# A nanobody against a DUF2835 domain, mutation by mutation

The surface this nanobody covers is a patch of β-strands and neighboring loops, where hydrophobic side chains lie among polar and charged ones. It belongs to a DUF2835 domain-containing protein from a Gammaproteobacteria bacterium. All structures and changes in binding described here are predictions, not measurements.

Target sequence: MNSEFHFSLDIDREDYLRYYSGDAKSVQVRANQGLIVEFPASALKSHVTYSGIQGNFVIKFDENNKLLALDKY

Starting nanobody: QVQLQESGGGSVQAGGSLKLSCAASGRTLSTYTIGWFRQAPGQDREFVATILNDEFRLYADSVKGRFTISRDNAKNTGYLQMNSLKPEDTAVYYCAAAENPTMRRGPDFDYWGQGTQVTVSS

Backbone model:
């Protein structure tokens, strides 16, 4: 059974770059279920723009709790 | 078929720290989701934290930034580091494990420990 969590981000570029050091730092976000989700900052790398990271996201996991997707919607 | 035993509870003053351990026997925990729940007197058991894999963790909002869930697969043990403790954190803390963990169902875990008391005084 797959799991998914929805959250919003508004992180400027300076803050993201400070979190991103290859694989050292994690991000905590408040999902729409009222839970705090923690995952590696590197998972957001493909969503970074000049302005940082803004938007609504869904993170999805398969039945073995492996990351399937982290998509902007 | 996995037995879970919590340890590390006790009494501490507000602002203090405790680290809970959840030792597993019978089966290895490396393929399980590990969770922590708590229950104060007269209340329902409440979700605290879960670790779904080494990189993905969930926390209740009430413990954000204060509690950290982790595990050591070599020792077959899960952990809950509790910092900046408040009197509201007073409860019996339970370790739980699930083979097919979907957090949409809350405390739908397969195996549970007996619990360890945490008391936080002001």
């Amino acid at each position: 059974m797959n799991s998914e969590f929805h959250f919003s981000l508004d992180i400027d570029r300076e803050d993201y770059l400070r979190y991103y050091s290859g694989d050292a730092k994690s991000v905590q976000v408040r999902a729409n279920q009222g839970l705090i989700v923690e995952f590696p900052a590197s998972a957001l790398k493909s969503h970074v723009t000049y302005s940082g990271i803004q938007g609504n996201f869904v993170i999805k996991f398969d039945e073995n709790n492996k990351l399937l997707a982290l998509d902007k919607y | 078929q996995v037995q879970l035993q919590e340890s590390g509870g006790g009494s501490v003053q507000a602002g203090g720290s405790l680290k809970l351990s959840c030792a597993a026997s019978g089966r290895t925990l490396s393929t399980y989701t590990i969770g922590w729940f708590r229950q104060a007197p007269g209340q329902d058991r409440e979700f605290v934290a879960t670790i779904l894999n080494d990189e993905f963790r969930l926390y209740a909002d009430s413990v954000k930034g204060r509690f950290t869930i982790s595990r050591d697969n070599a020792k077959n043990t899960g952990y809950l580091q509790m910092n900046s403790l408040k009197p509201e954190d007073t409860a019996v803390y339970y370790c739980a494990a699930a083979e097919n963990p979907t957090m949409r169902r809350g405390p739908d875990f397969d195996y549970w420990g007996q619990g360890t008391q945490v008391t936080v005084s002001s």

Numbering runs sequentially along each chain, without an antibody scheme. Residues belong to the nanobody unless marked as the target's.

At the start, CDR2 lies along a target strand, with R57 and Y59 making backbone hydrogen bonds to target E38 and I36, respectively. CDR3 reaches the target's N-terminus. Each round mutates the reference, the best design so far, and is compared with it.

## Round 1: E55H + R105L

E55H + R105L leaves computed binding about level. In CDR2, histidine rests against target P40 as glutamate did, suggesting that this contact needs no negative charge. In CDR3, leucine reaches target L35 where arginine had no stable partner, but the added hydrophobic contact brings no net benefit. Neither mutation is kept.

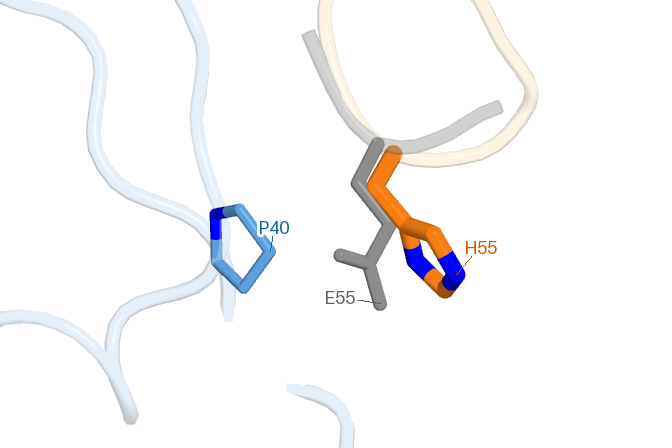
E55H beside target P40, with the old side chain gray, the new one orange and target residues blue. The close-ups each come from a single predicted structure, whose polar contacts are dashed; the description keeps to bonds found in a majority of the models.

## Round 2: L58E + T102R

With L58E + T102R, computed binding goes down sharply. L58 in CDR2 lay against target F5 and V37, and T102 in CDR3 against target M1; the variant cannot be placed reliably. Burying a carboxylate among hydrophobic side chains is a plausible cost, though the bulky arginine may contribute. The reference stands.

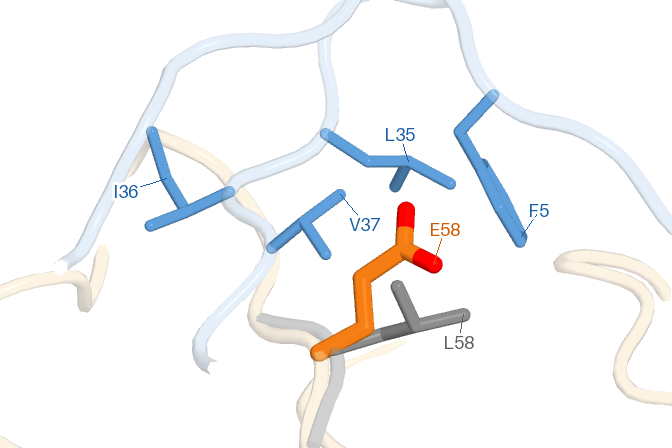
L58E laid onto the earlier pose, near target F5, L35, I36 and V37.

## Round 3: L58F + R104F

L58F + R104F is computed to be favorable. F58 keeps leucine's contacts with target F5 and V37 and extends to target L35 and F61. In CDR3, R104 touched target S3, whereas F104 meets target F5, F61 and N65. Y59 also settles against target I36. The rings probably cover the hydrophobic patch more fully, though their contributions cannot be separated. This becomes the reference.

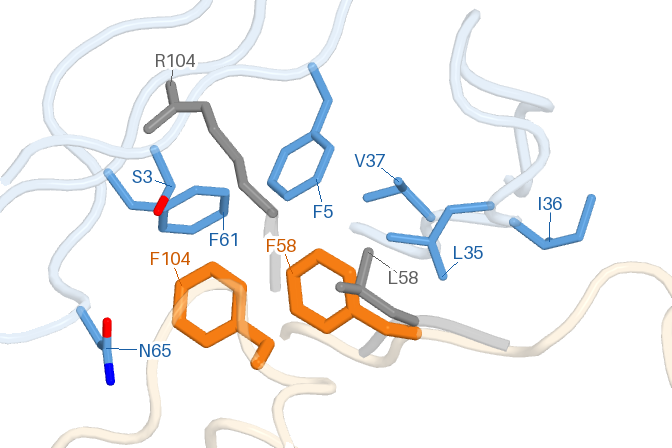
L58F + R104F among target S3, F5, L35, I36, V37, F61 and N65.

## Round 4: N100R + P107E

N100R + P107E lowers computed binding. Both sit in CDR3: N100 grazed the target's E63–N65 loop, R100 has no lasting contact, and position 107 has none before or after. P101 gains a contact with target N65, and framework K64 no longer sits near the like charge of target R30. These shifts do not explain the decline, and the pair is dropped.

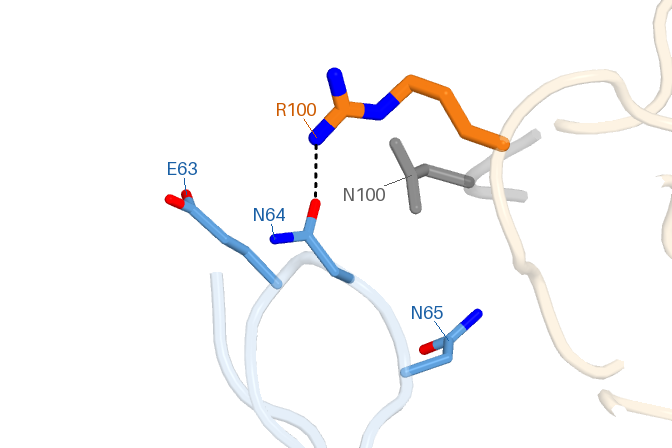
N100R near target E63, N64 and N65.

## Round 5: T33A + F58L

T33A + F58L is computed to be unfavorable. Alanine in CDR1 loses threonine's light touch on target N65, and leucine retains target F5 and V37 but gives up target L35 and F61. L52 in CDR2 also loses target F61, and Y59 its packing with target I36, although P101 gains target N65. Thinner packing may be responsible. The reference keeps T33 and F58.

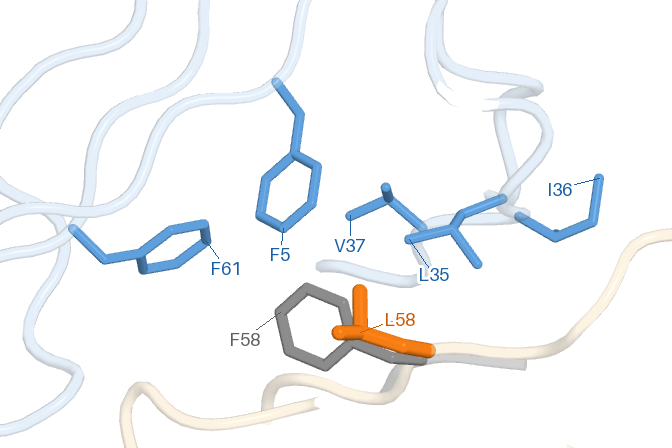
F58L with target F5, L35, I36, V37 and F61.

## Round 6: L52V + R57N + F104I

For L52V + R57N + F104I, computed binding falls a long way. The nanobody adopts a different pose: V52 meets target I36, I104 meets target Q28, and N57 has no stable partner. Previously, L52 and F104 both lay against target F61 and N65, while R57 formed a salt bridge with target E38. Losing both bulk and charge plausibly unseats the original arrangement. None is kept.

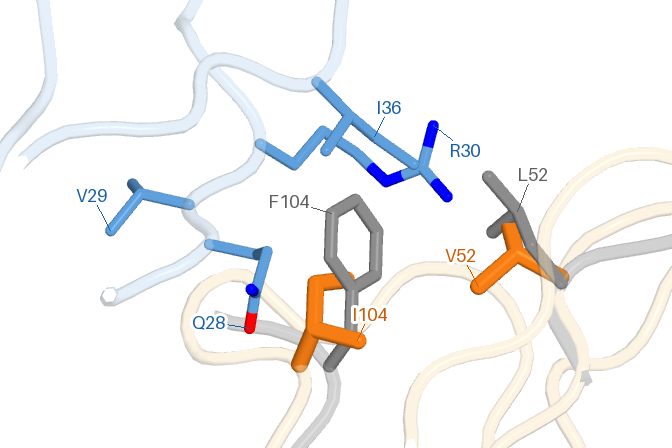
F104I and L52V near target Q28, V29, R30 and I36, with the old binder laid onto the new pose.

## Round 7: E55W + R57N + Y59L

E55W + R57N + Y59L is computed to be strongly unfavorable. No dependable pose emerges. The reference uses these CDR2 positions to contact target P40, E38 and I36, respectively. Asparagine is shorter than arginine and cannot form its salt bridge, but any of these mutations could be disruptive. All are discarded.

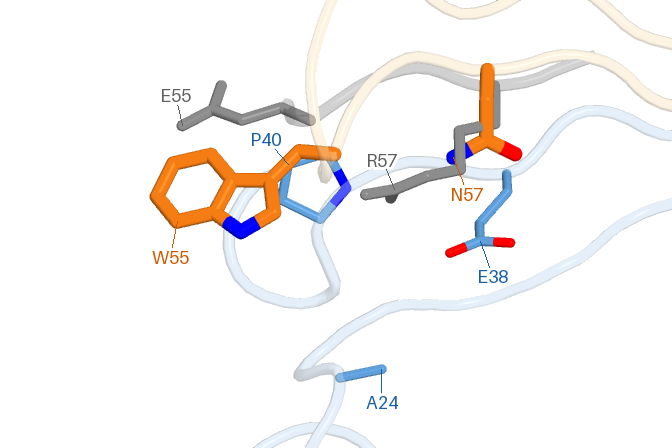
R57N and E55W laid onto the earlier pose, near target A24, E38 and P40.

## Round 8: E55K + N100D + R105S

After E55K + N100D + R105S, computed binding drops steeply. E55 touched target P40, N100 brushed the target's E63–N65 loop, and R105 brushed target Q33 and L35. Each mutation changes a charge, but such modest contacts hardly explain why the variant has no reliable placement. The reference is unchanged.

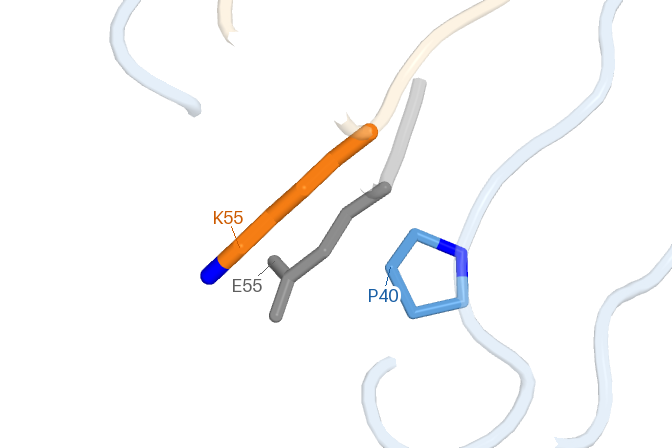
E55K next to target P40.

## Round 9: F56L + R57T + E99D

F56L + R57T + E99D sends computed binding far down. F56 in CDR2 nestled among target F39, P40, F61 and L67; in the variant's altered pose, L56 touches target I36 instead. T57 loses arginine's hold on target E38, and D99 in CDR3 loses a faint contact with target N65. Changing adjacent CDR2 anchors together may be too much. The set is rejected.

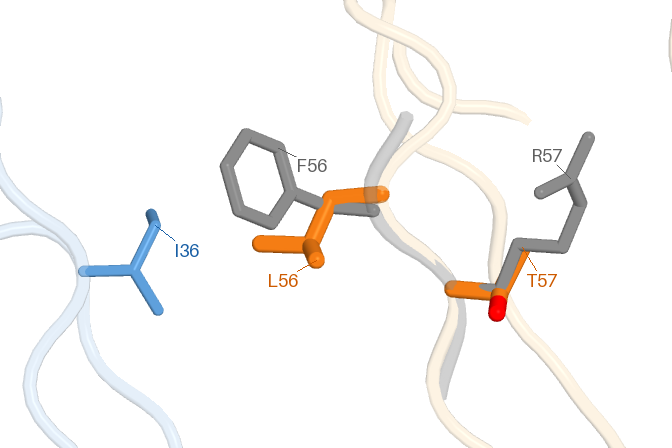
F56L and R57T near target I36, with the old binder laid onto the new pose.

## Round 10: F58L + N100R + M103P

With F58L + N100R + M103P, computed binding goes up. Curiously, each mutated position loses contacts: L58 retreats to target F5 and V37, R100 leaves the target's E63–N65 loop, and P103 gives up methionine's contact with target F5. Elsewhere, F56 gains target I59, P101 gains target E63, and Y59 shifts its packing from target I36 to E38.

Proline restricts the backbone and may hold CDR3 in a useful shape. That remains an inference, since F58L and N100R had different partners in their earlier, unfavorable rounds. All three mutations enter the reference.

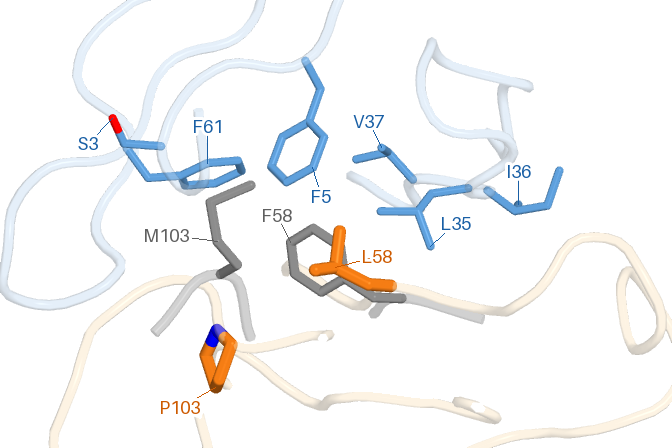
F58L and M103P with target S3, F5, L35, I36, V37 and F61.

## Round 11: T33A + E55G + F104Y

T33A + E55G + F104Y is computed to be very unfavorable. In the current reference, T33 hydrogen-bonds to target N65, E55 touches target P40, and F104 lies against target N2, F5 and L35. Alanine removes a bonding hydroxyl, glycine adds flexibility, and tyrosine brings a polar group to a largely hydrophobic spot. With the variant's pose uncertain, the cause stays open. Nothing carries forward.

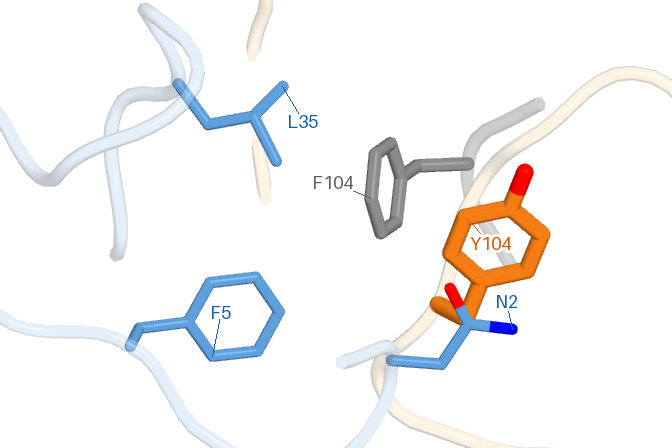
F104Y laid onto the earlier pose, near target N2, F5 and L35.

## Round 12: L58F + F104Y

L58F + F104Y reduces computed binding greatly. F58 adds target F61 to leucine's contacts, and Y104 keeps target F5 and L35 while trading target N2 for Q33. Meanwhile, T102 loses target F5 and F61, and Y59 loses target E38. The larger side chains may crowd their neighbors away from the surface. The reference retains L58 and F104.

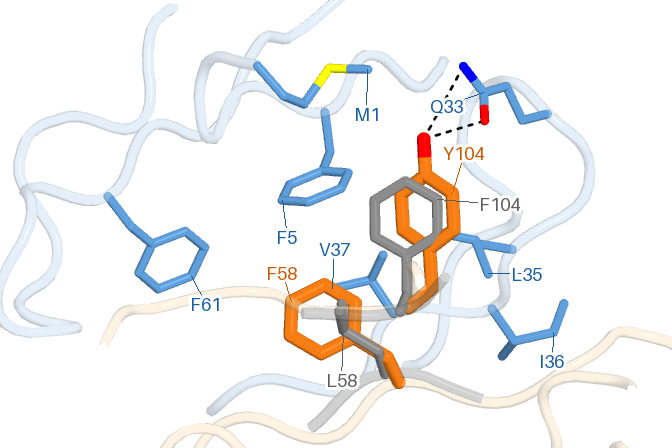
L58F + F104Y among target M1, F5, Q33, L35, I36, V37 and F61.

## Round 13: Y59R + T102I

Under Y59R + T102I, computed binding goes down substantially. R59 keeps the backbone bond to target I36 and adds a hydrogen bond to target Q28 and a salt bridge to target E38. I102 preserves threonine's contacts with target S3, F5, F61 and N65 but loses its hydrogen bond to the target N2 backbone. That bond or the tyrosine ring may matter more than the new polar contacts, which must compete with water. Both mutations are dropped.

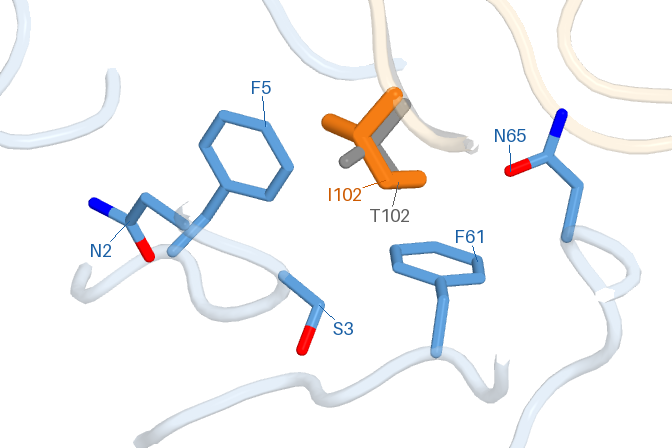
T102I with target N2, S3, F5, F61 and N65.

## Round 14: F56V + T102A

F56V + T102A makes little difference to computed binding. V56 keeps target F39 and F61 but loses target P40, I59 and L67. A102 retains target F5 and the backbone bond to target N65, losing the rest. Smaller residues appear tolerable here, so the missing bond to target N2 is unlikely to explain round 13 alone. The reference stays.

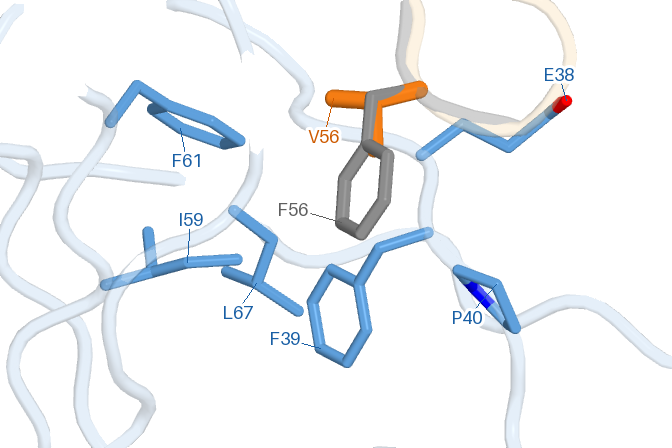
F56V near target E38, F39, P40, I59, F61 and L67.

## Round 15: Y59N + D108E

Y59N + D108E is computed to be highly unfavorable. The variant finds no convincing pose. Y59 bonded to the target I36 backbone and leaned on target E38, whereas D108 in CDR3 had no regular partner. Losing the ring is the likelier cause, although an indirect effect on CDR3 is possible. Neither is adopted.

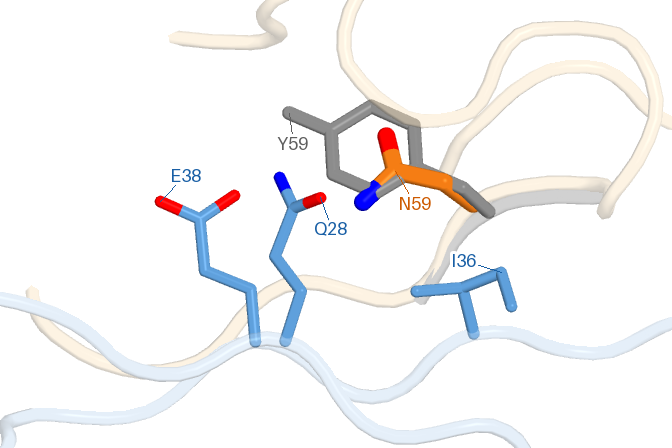
Y59N near target Q28, I36 and E38.

## Round 16: N53L + F56Y + Y59R

With N53L + F56Y + Y59R, computed binding plunges. Leucine cannot make the hydrogen bond from N53 in CDR2 to the target N65 backbone. Y56 adds a hydroxyl where phenylalanine sat among hydrophobic residues, and R59 again removes the ring beside target E38. The pose is too uncertain to apportion the effect, and the reference holds.

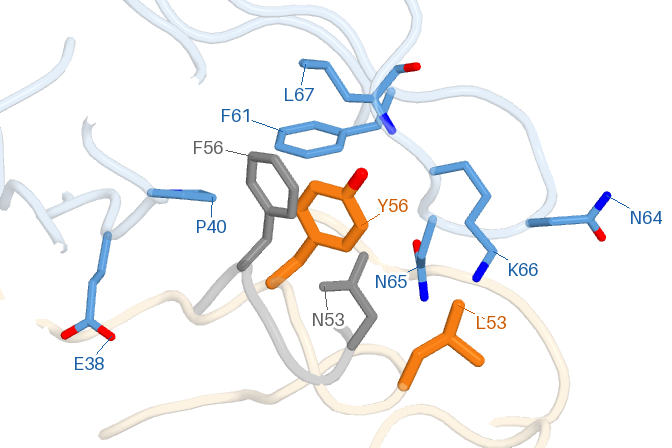
F56Y and N53L laid onto the earlier pose, near target E38, P40, F61 and N64–L67.

## Round 17: E55Y + R57Y

E55Y + R57Y is computed to be unfavorable. Y55 still touches target P40. Y57 keeps the backbone pairing with target E38 but loses the salt bridge and side-chain packing, suggesting that arginine contributes beyond its backbone. T102 also slips off target F5 and F61, while P101 gains target N64. The pair is set aside.

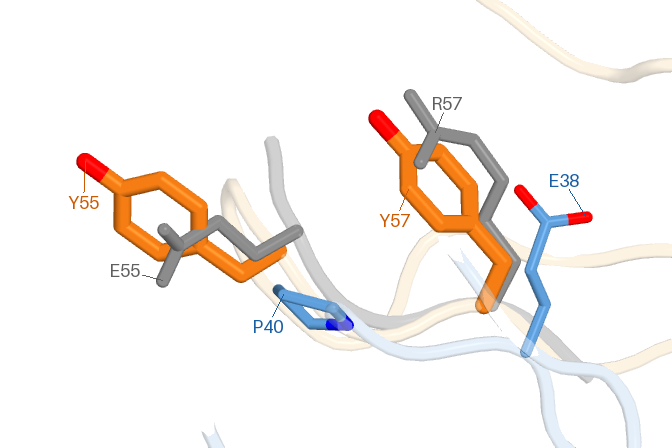
R57Y + E55Y beside target E38 and P40.

## Round 18: E55G + F104Y

E55G + F104Y brings a large fall in computed binding. The pose changes, with G55 leaving target P40 and Y104 only skimming target D10 and Q28, away from phenylalanine's partners. T33A was therefore not needed for the drop in round 11. Every variant with Y104 fares badly, which implicates its hydroxyl, though it is never tested alone. The reference is retained.

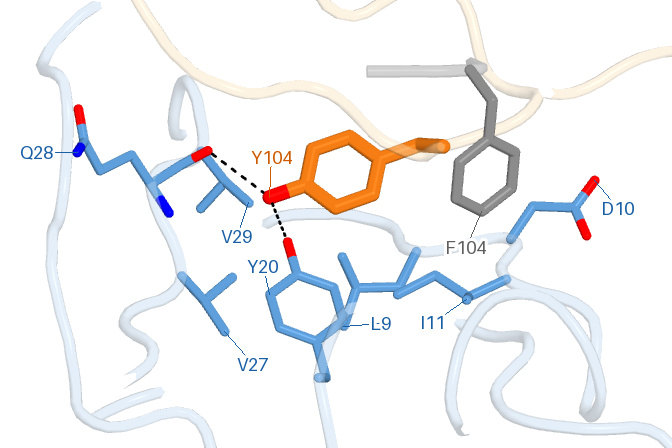
F104Y near target L9–I11, Y20 and V27–V29, with the old binder laid onto the new pose.

## Round 19: L52A + R57K + R105E

For L52A + R57K + R105E, computed binding goes down heavily. K57 reproduces arginine's interactions with target E38, and E105 merely grazes target L35, where arginine had no stable contact. A52 keeps target N65 but loses target F61, while F56 slides from target F39, P40 and I59 toward target F5 and V37. L52 may brace that ring, and preserving the salt bridge is evidently not enough. None is kept.

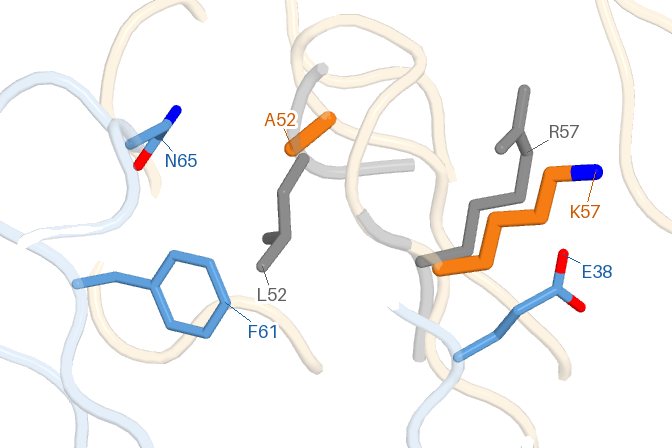
R57K and L52A with target E38, F61 and N65.

## The final design

The best design is the reference from round 10, which differs from the start by N100R + M103P + R104F, position 58 having returned to leucine. Its computed binding is far better than the start's, and its interface is predicted with confidence.

Final nanobody: QVQLQESGGGSVQAGGSLKLSCAASGRTLSTYTIGWFRQAPGQDREFVATILNDEFRLYADSVKGRFTISRDNAKNTGYLQMNSLKPEDTAVYYCAAAERPTPFRGPDFDYWGQGTQVTVSS

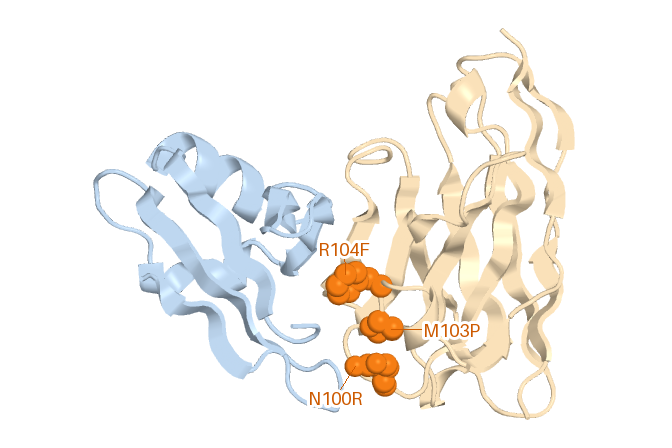
The final complex, with the target pale blue, the nanobody pale orange and side chains that differ from the start as orange spheres.

## What this target wants

The predictions favor CDR2 paired with the target's I36–E38 strand, with a long, positive side chain at 57 and tyrosine at 59. They also favor hydrophobic cover around target F5, L35, V37 and F61, supplied by L52, F56, L58 and F104. Bigger is not always better: valine at 56 is tolerated alongside alanine at 102, and the better residue at 58 seems to depend on its neighbors.

Around this core, T33, N53 and T102 hydrogen-bond to target N65, while framework F47 meets target L35 and framework D61 forms a salt bridge with target R30. P103 may help by shaping CDR3.

The predictions argue against a negative charge at 58, tyrosine at 104, shrinking L52, and replacing R57 or Y59. Because mutations always came in groups, each preference is an inference, best tested one mutation at a time.